# Tuning a nanobody against a DUF2442 protein

The target is a DUF2442 domain-containing protein from a Chlorobiales bacterium: MNTSANREPLAKMVSFGEHTFNVELEDGRILCVPYSWYPRLIGASKAQLENYRLIAGGEGISWEALDEDISIDGLIQGKADGTNFARKFWQAHPEHRPNFVRDSAA

The starting nanobody, numbered sequentially along its chain: QVQLVETGGGLVQAGGSLRLSCATSGFTSSPSLAGWYRQAPGKERELVASIFGDKLLNYADSVKGRFTISRDNAKNTISLEMNSLKPDDTAVYYCNILSVTRGDEDNWGQGTQVTVSS

A model of the two together, with the target as the first chain:
Amino acid sequence: MNTSANREPLAKMVSFGEHTFNVELEDGRILCVPYSWYPRLIGASKAQLENYRLIAGGEGISWEALDEDISIDGLIQGKADGTNFARKFWQAHPEHRPNFVRDSAA
Amino acid sequence: QVQLVETGGGLVQAGGSLRLSCATSGFTSSPSLAGWYRQAPGKERELVASIFGDKLLNYADSVKGRFTISRDNAKNTISLEMNSLKPDDTAVYYCNILSVTRGDEDNWGQGTQVTVSS
């Protein structure tokens, strides 16, 4: 009997450390993710960070107040923020730029 | 819509000081990336100083120790205090503020001219 139509791991909760956030998955894995990959989160207060919701049954994490949505599939694939805000942020604060992100014109 | 007005430029002798101000009518409670940039004739625009939120700071090496960026959320202003000015600091100075909201585009105003005579 097929009990699942989707083999993607699902988030069940998020917790917040000093430099990283942790995504606990339903399969027992924990993804440790630097805030620097998603600069909008660097500027958020702890209350703003904690005000998240899981979307699509745990396929994503949403911070409506920060205009940030992160897919679990994207996290597993190692995808950082690709928006103009992120590019501008990393240009201004290069110590936070992930080493796989190239400086490019916006 | 956010309006940005740069003021405080002028002519000053080397070693002098100026304070630039950037006022905004649309400043929100959302975190923002604020910065001062400058462009001298024949050169590309360069970052001078940046502040994200209230505490994360960066400065160009050429201005460290001489310039201070600051933010006053009550007055909706971003300031650049410039001390020990050098002729090489001569440029048009622009402020730029980018909120964390998606879709924001870079917009540049007229800037404010700073001219440092020897």

None of these binders has been made or assayed; structures and binding effects alike are predictions.

## Mutant 1

From what the model says, S50->L, F52->Y and L56->G together likely diminish binding severely, leaving no reliable pose. In the starting design, our reference, these CDR2 residues all engage the target: S50 hydrogen-bonds to its H93, F52 nestles among its I42, G43, F85 and F89, and L56 covers its F89, H93 and H96. Any of the replacements could be responsible.

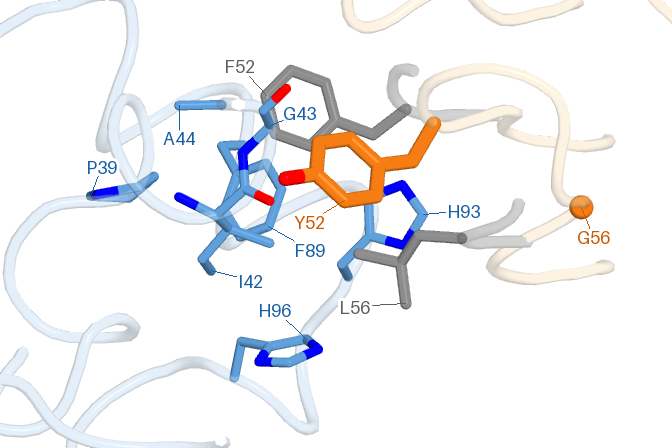
F52->Y and L56->G overlaid on the reference pose near target I42, F89 and H93, with old side chains gray, new ones orange and target residues blue. The close-ups each come from a single predicted structure, whose polar contacts are dashed; the discussion ignores those that don't recur across predictions.

## Mutant 2

Against the reference, the L56->V, R102->K mutant wins on predicted affinity and replaces it. V56 gives up leucine's contacts, but in CDR3, K102 lies against target D67 and hydrogen-bonds to it through backbone, where arginine had no stable partner. Binder F52 also reaches target P39 and R40, and binder L33 trades target A92 for H93, suggesting the interface resettles.

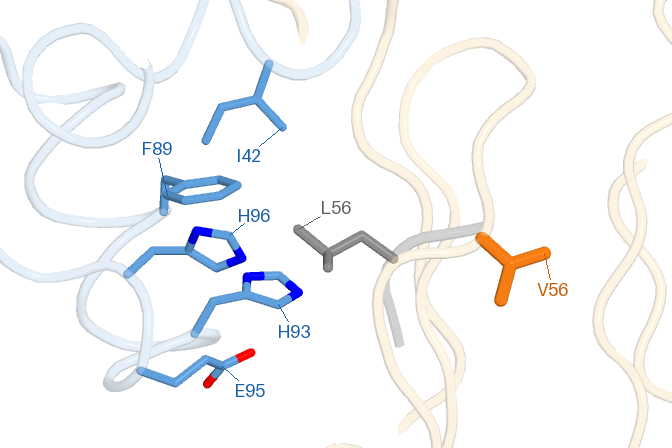
L56->V beside target F89, H93 and H96.

## Mutant 3

F52->L with V100->I is predicted to make a much poorer binder, with no trustworthy pose. Binder F52 spans the target's P39–G43 stretch and its F85 and F89, a broad surface that leucine may underfill. Isoleucine, meanwhile, could crowd V100's place among target R40, L66 and F85.

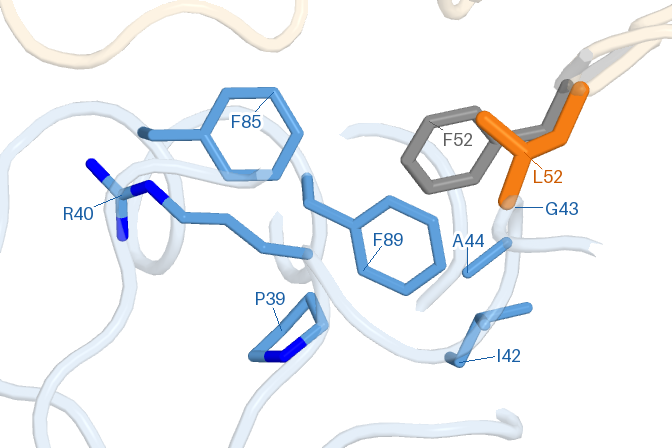
F52->L overlaid on the reference pose among target I42, F85 and F89.

## Mutant 4

K55->Q with L98->Y greatly weakens the computed association, and the pose becomes uncertain. In the reference, binder K55 hydrogen-bonds to the backbone of target I42 and A44, while L98 rests against target F85 and K88. Glutamine is shorter and uncharged, tyrosine bulkier and more polar; either could spoil the fit.

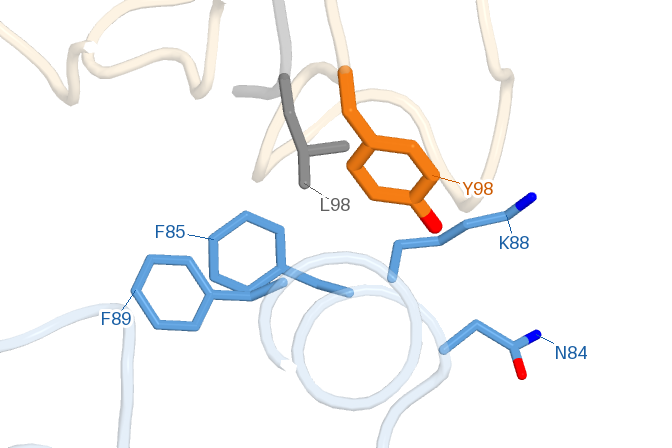
L98->Y near target F85 and K88.

## Mutant 5

In the L98->W, T101->H mutant, the modelled hold on the target is far weaker. W98 still meets target F85 and K88, and H101 swaps a glancing contact with target D67 for one with A65. These contacts don't explain the loss, though tryptophan may be too large here.

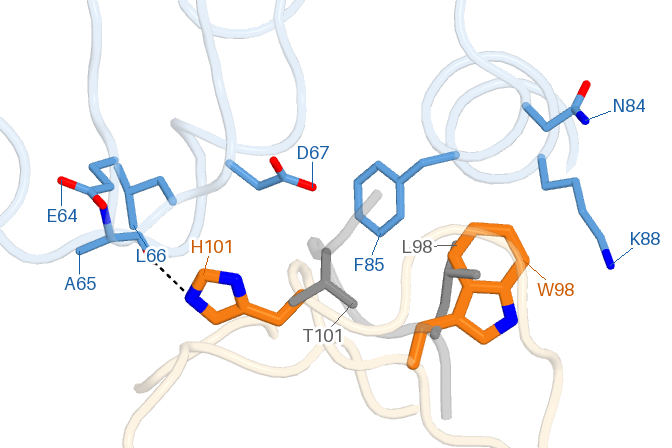
L98->W and T101->H with target A65, D67, F85 and K88.

## Mutant 6

The model suggests that L98->F with V100->I sharply diminishes binding. Both enlarged side chains keep their neighbors, but I100 lacks valine's backbone hydrogen bond to target R40. Every aromatic at binder position 98 has now fared badly, always alongside another replacement, so limited room there remains an inference.

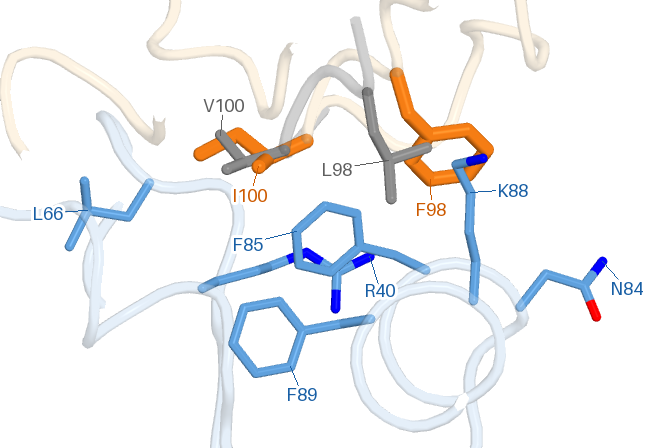
V100->I and L98->F near target R40, L66, F85 and K88.

## Mutant 7

The S50->E, L57->M mutant loses heavily on predicted affinity. E50 retains the hydrogen bond to target H93, and M57, like leucine, covers target F89 and H93. Nearby, however, binder L33 loses target H93, F52 loses target R40, and K55 loses its bond to target A44. The longer side chains may nudge the binder out of register.

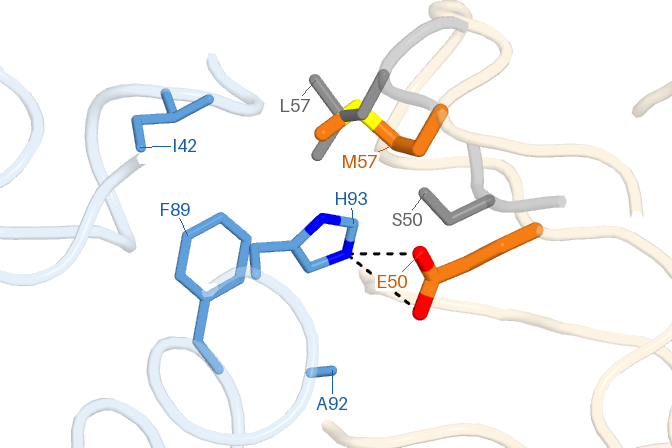
L57->M and S50->E beside target F89 and H93.

## Mutant 8

Together, G103->D, D104->G and E105->D make a better binder in the prediction, and this becomes the reference. G104 forms a backbone hydrogen bond to target K88, which aspartate only grazed; D103 and D105 make little contact. Binder K102 gains target T83 and a main-chain hydrogen bond with target N84, and binder P31 reaches target Q48, although K55's bond to target A44 goes. With net charge unchanged, moving the flexible glycine may be what lets CDR3 settle.

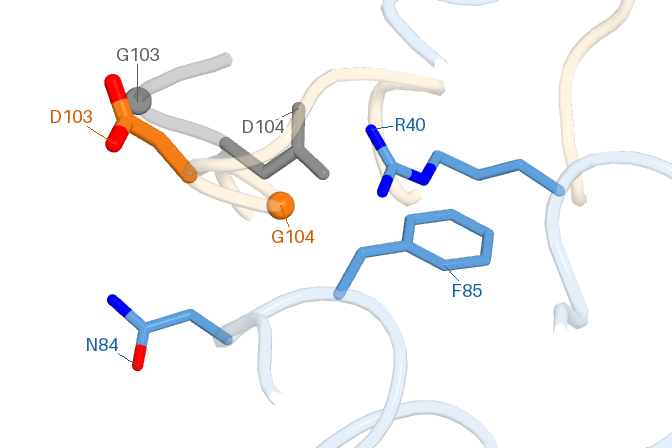
D104->G and G103->D near target R40, N84 and F85.

## Mutant 9

F52->P, L57->T and K102->R drastically weaken the predicted association, and no dependable pose emerges. Binder F52 and L57 both cover target F89, and the smaller replacements would offer less nonpolar surface. Also at stake are binder K102's salt bridge to target D69 and backbone bonds to target D67, N84 and F85.

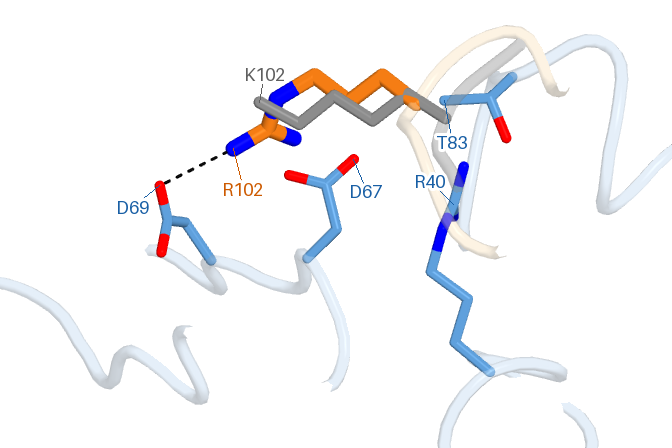
K102->R near target R40, D67 and D69.

## Mutant 10

With L98->I, K102->R and G104->D, the computed hold is much weaker. I98 keeps leucine's partners, but D104 forfeits the backbone bond to target K88. R102 retains only target T83 from lysine's network and brings its positive charge close to target R40. Repulsion there could explain why arginine seems a poor substitute, though no mutant isolates it.

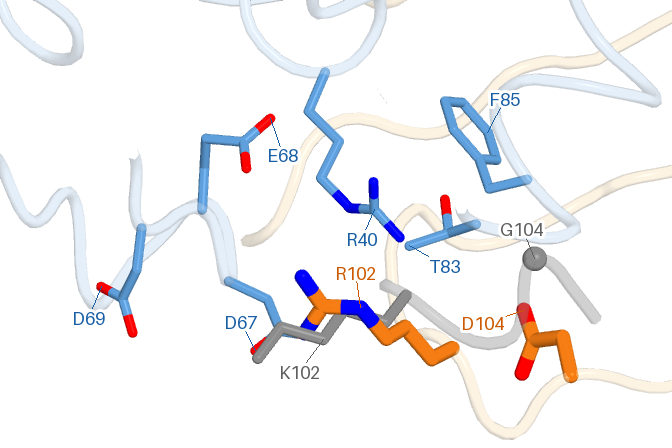
K102->R and G104->D near target R40, D67, D69 and F85.

## Mutant 11

According to the model, D103->Y with G104->I likely cuts binding substantially. Neither bulky side chain finds a lasting partner, and the backbone bond to target K88 disappears. Binder K102 also lets go of target T83 and N84, consistent with a loop shape that depends on glycine at 104.

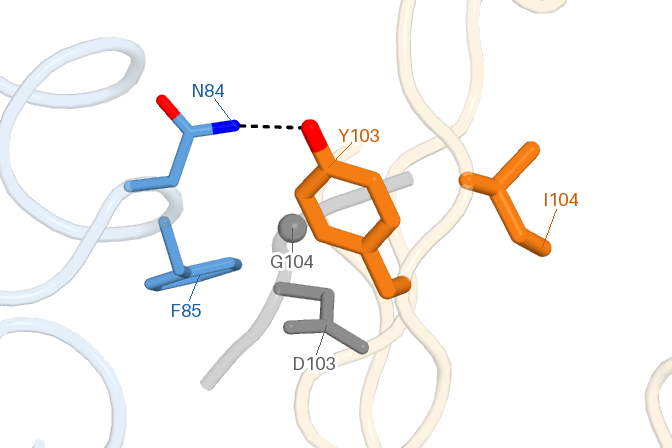
D103->Y and G104->I near target N84 and F85.

## Mutant 12

The P31->S, S50->H, L57->N mutant falls far behind on predicted affinity and cannot be placed reliably. Binder P31, in CDR1, touches target Q48 and L66, while S50 and L57 flank target H93. The replacements make two nonpolar contact residues polar and put a ring where a small serine fitted.

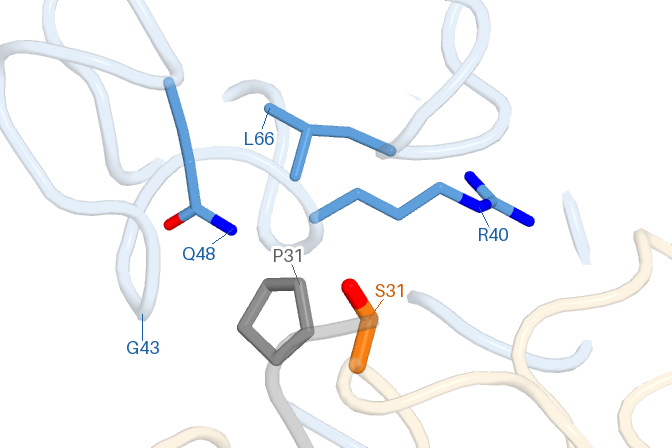
P31->S near target Q48 and L66.

## Mutant 13

L98->M with T101->Y gives a roughly equivalent binder in the model, so the reference stays. Flexible M98 keeps target F85 and K88. Y101 still contacts target D67 and adds a hydrogen bond to the backbone of target A65. That gain may be offset as binder K102 loses its main-chain bonds to target N84 and F85, and P31 loses target Q48.

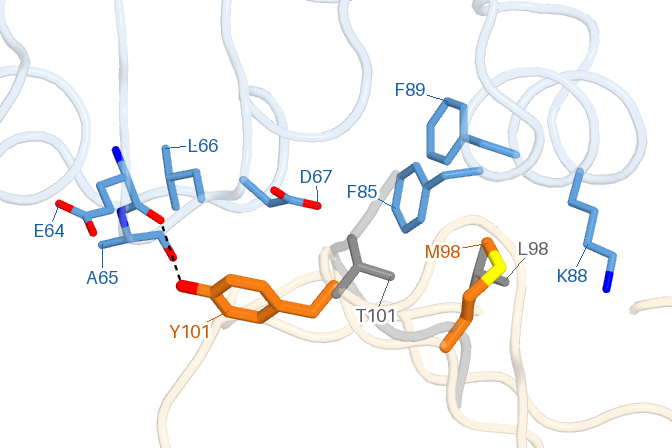
L98->M and T101->Y with target A65, D67, F85 and K88.

## Mutant 14

L33->T with S50->K markedly weakens the modelled association, leaving the pose unresolved. Binder L33 lies against target F89 and H93, and S50 hydrogen-bonds to that histidine. Threonine may fall short of the rings, while lysine would have to fit a long, charged chain beside them.

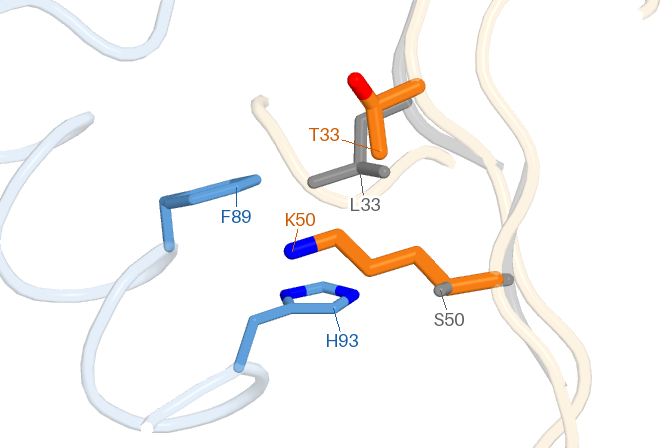
L33->T and S50->K overlaid on the reference pose at target F89 and H93.

## Mutant 15

In the L33->V, L57->R mutant, the expected hold is far weaker, again without a credible pose. Both binder leucines cover target F89 and H93. Shortening one and charging the other plausibly breaks up this nonpolar contact.

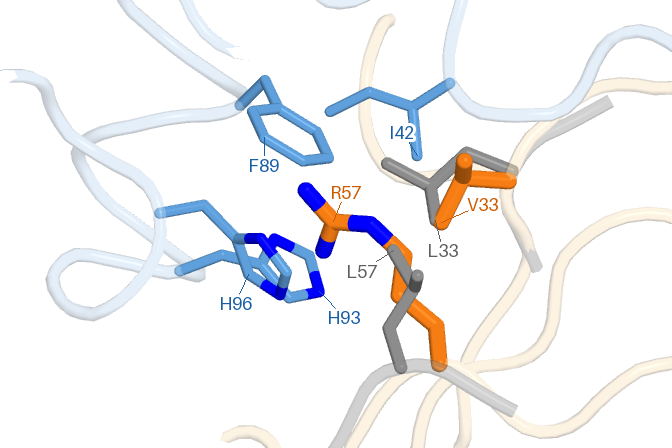
L57->R and L33->V overlaid on the reference pose near target F89 and H93.

## Mutant 16

From the model, P31->L with S99->P likely enhances binding, and both are kept. L31 retains target Q48 and L66 and extends to G43. P99, like serine, only brushes target F85, but may stiffen CDR3. Binder G104 switches its backbone bond from target K88 to N84, and D105 gains a salt bridge to target K88, while binder S30 loses its bond to target A65. Either replacement could account for the improvement.

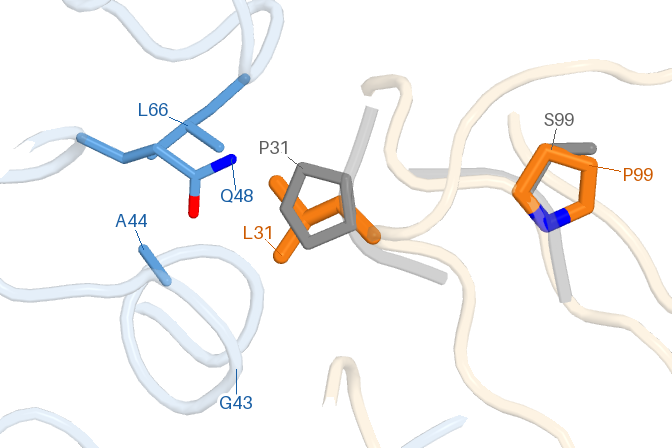
P31->L near target G43, Q48 and L66.

## What the target wants

The best design combines mutants 2, 8 and 16, and is predicted to bind far better than the start, with a confidently modelled interface: QVQLVETGGGLVQAGGSLRLSCATSGFTSSLSLAGWYRQAPGKERELVASIFGDKVLNYADSVKGRFTISRDNAKNTISLEMNSLKPDDTAVYYCNILPVTKDGDDNWGQGTQVTVSS

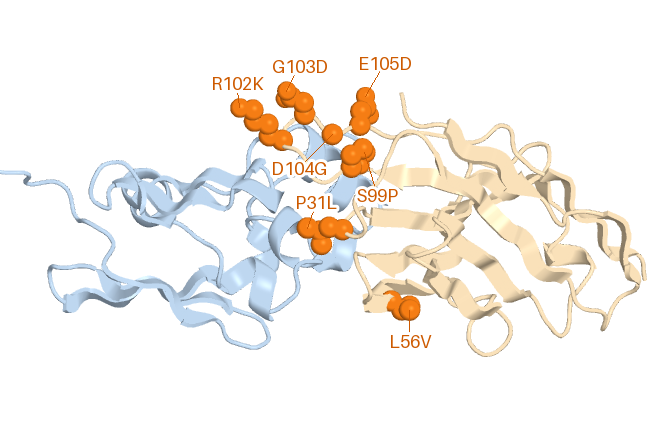
The final complex, target pale blue and nanobody pale orange, with side chains that differ from the start as orange spheres.

The predictions favor a closely fitted nonpolar core, though every replacement was tried in combination. On the binder, that means phenylalanine at 52 between target I42, F85 and F89; leucines at 33 and 57 against target F89 and H93; leucine, or perhaps methionine, at 98; valine at 100; and leucine at 31 toward target L66, paired with proline at 99.

Around this core, they favor a small serine at binder position 50 for target H93, lysine at 55 for the backbone of target I42 and A44, and lysine at 102 by target D67. Glycine at 104 lets the binder's backbone approach target N84, while aspartates at 105 and 106 pair with target K88.

They disfavor larger residues at binder positions 50 and 100, aromatics at 98, arginine at 102, a side chain at 104, and shrinking or polarizing the residues that cover target F89.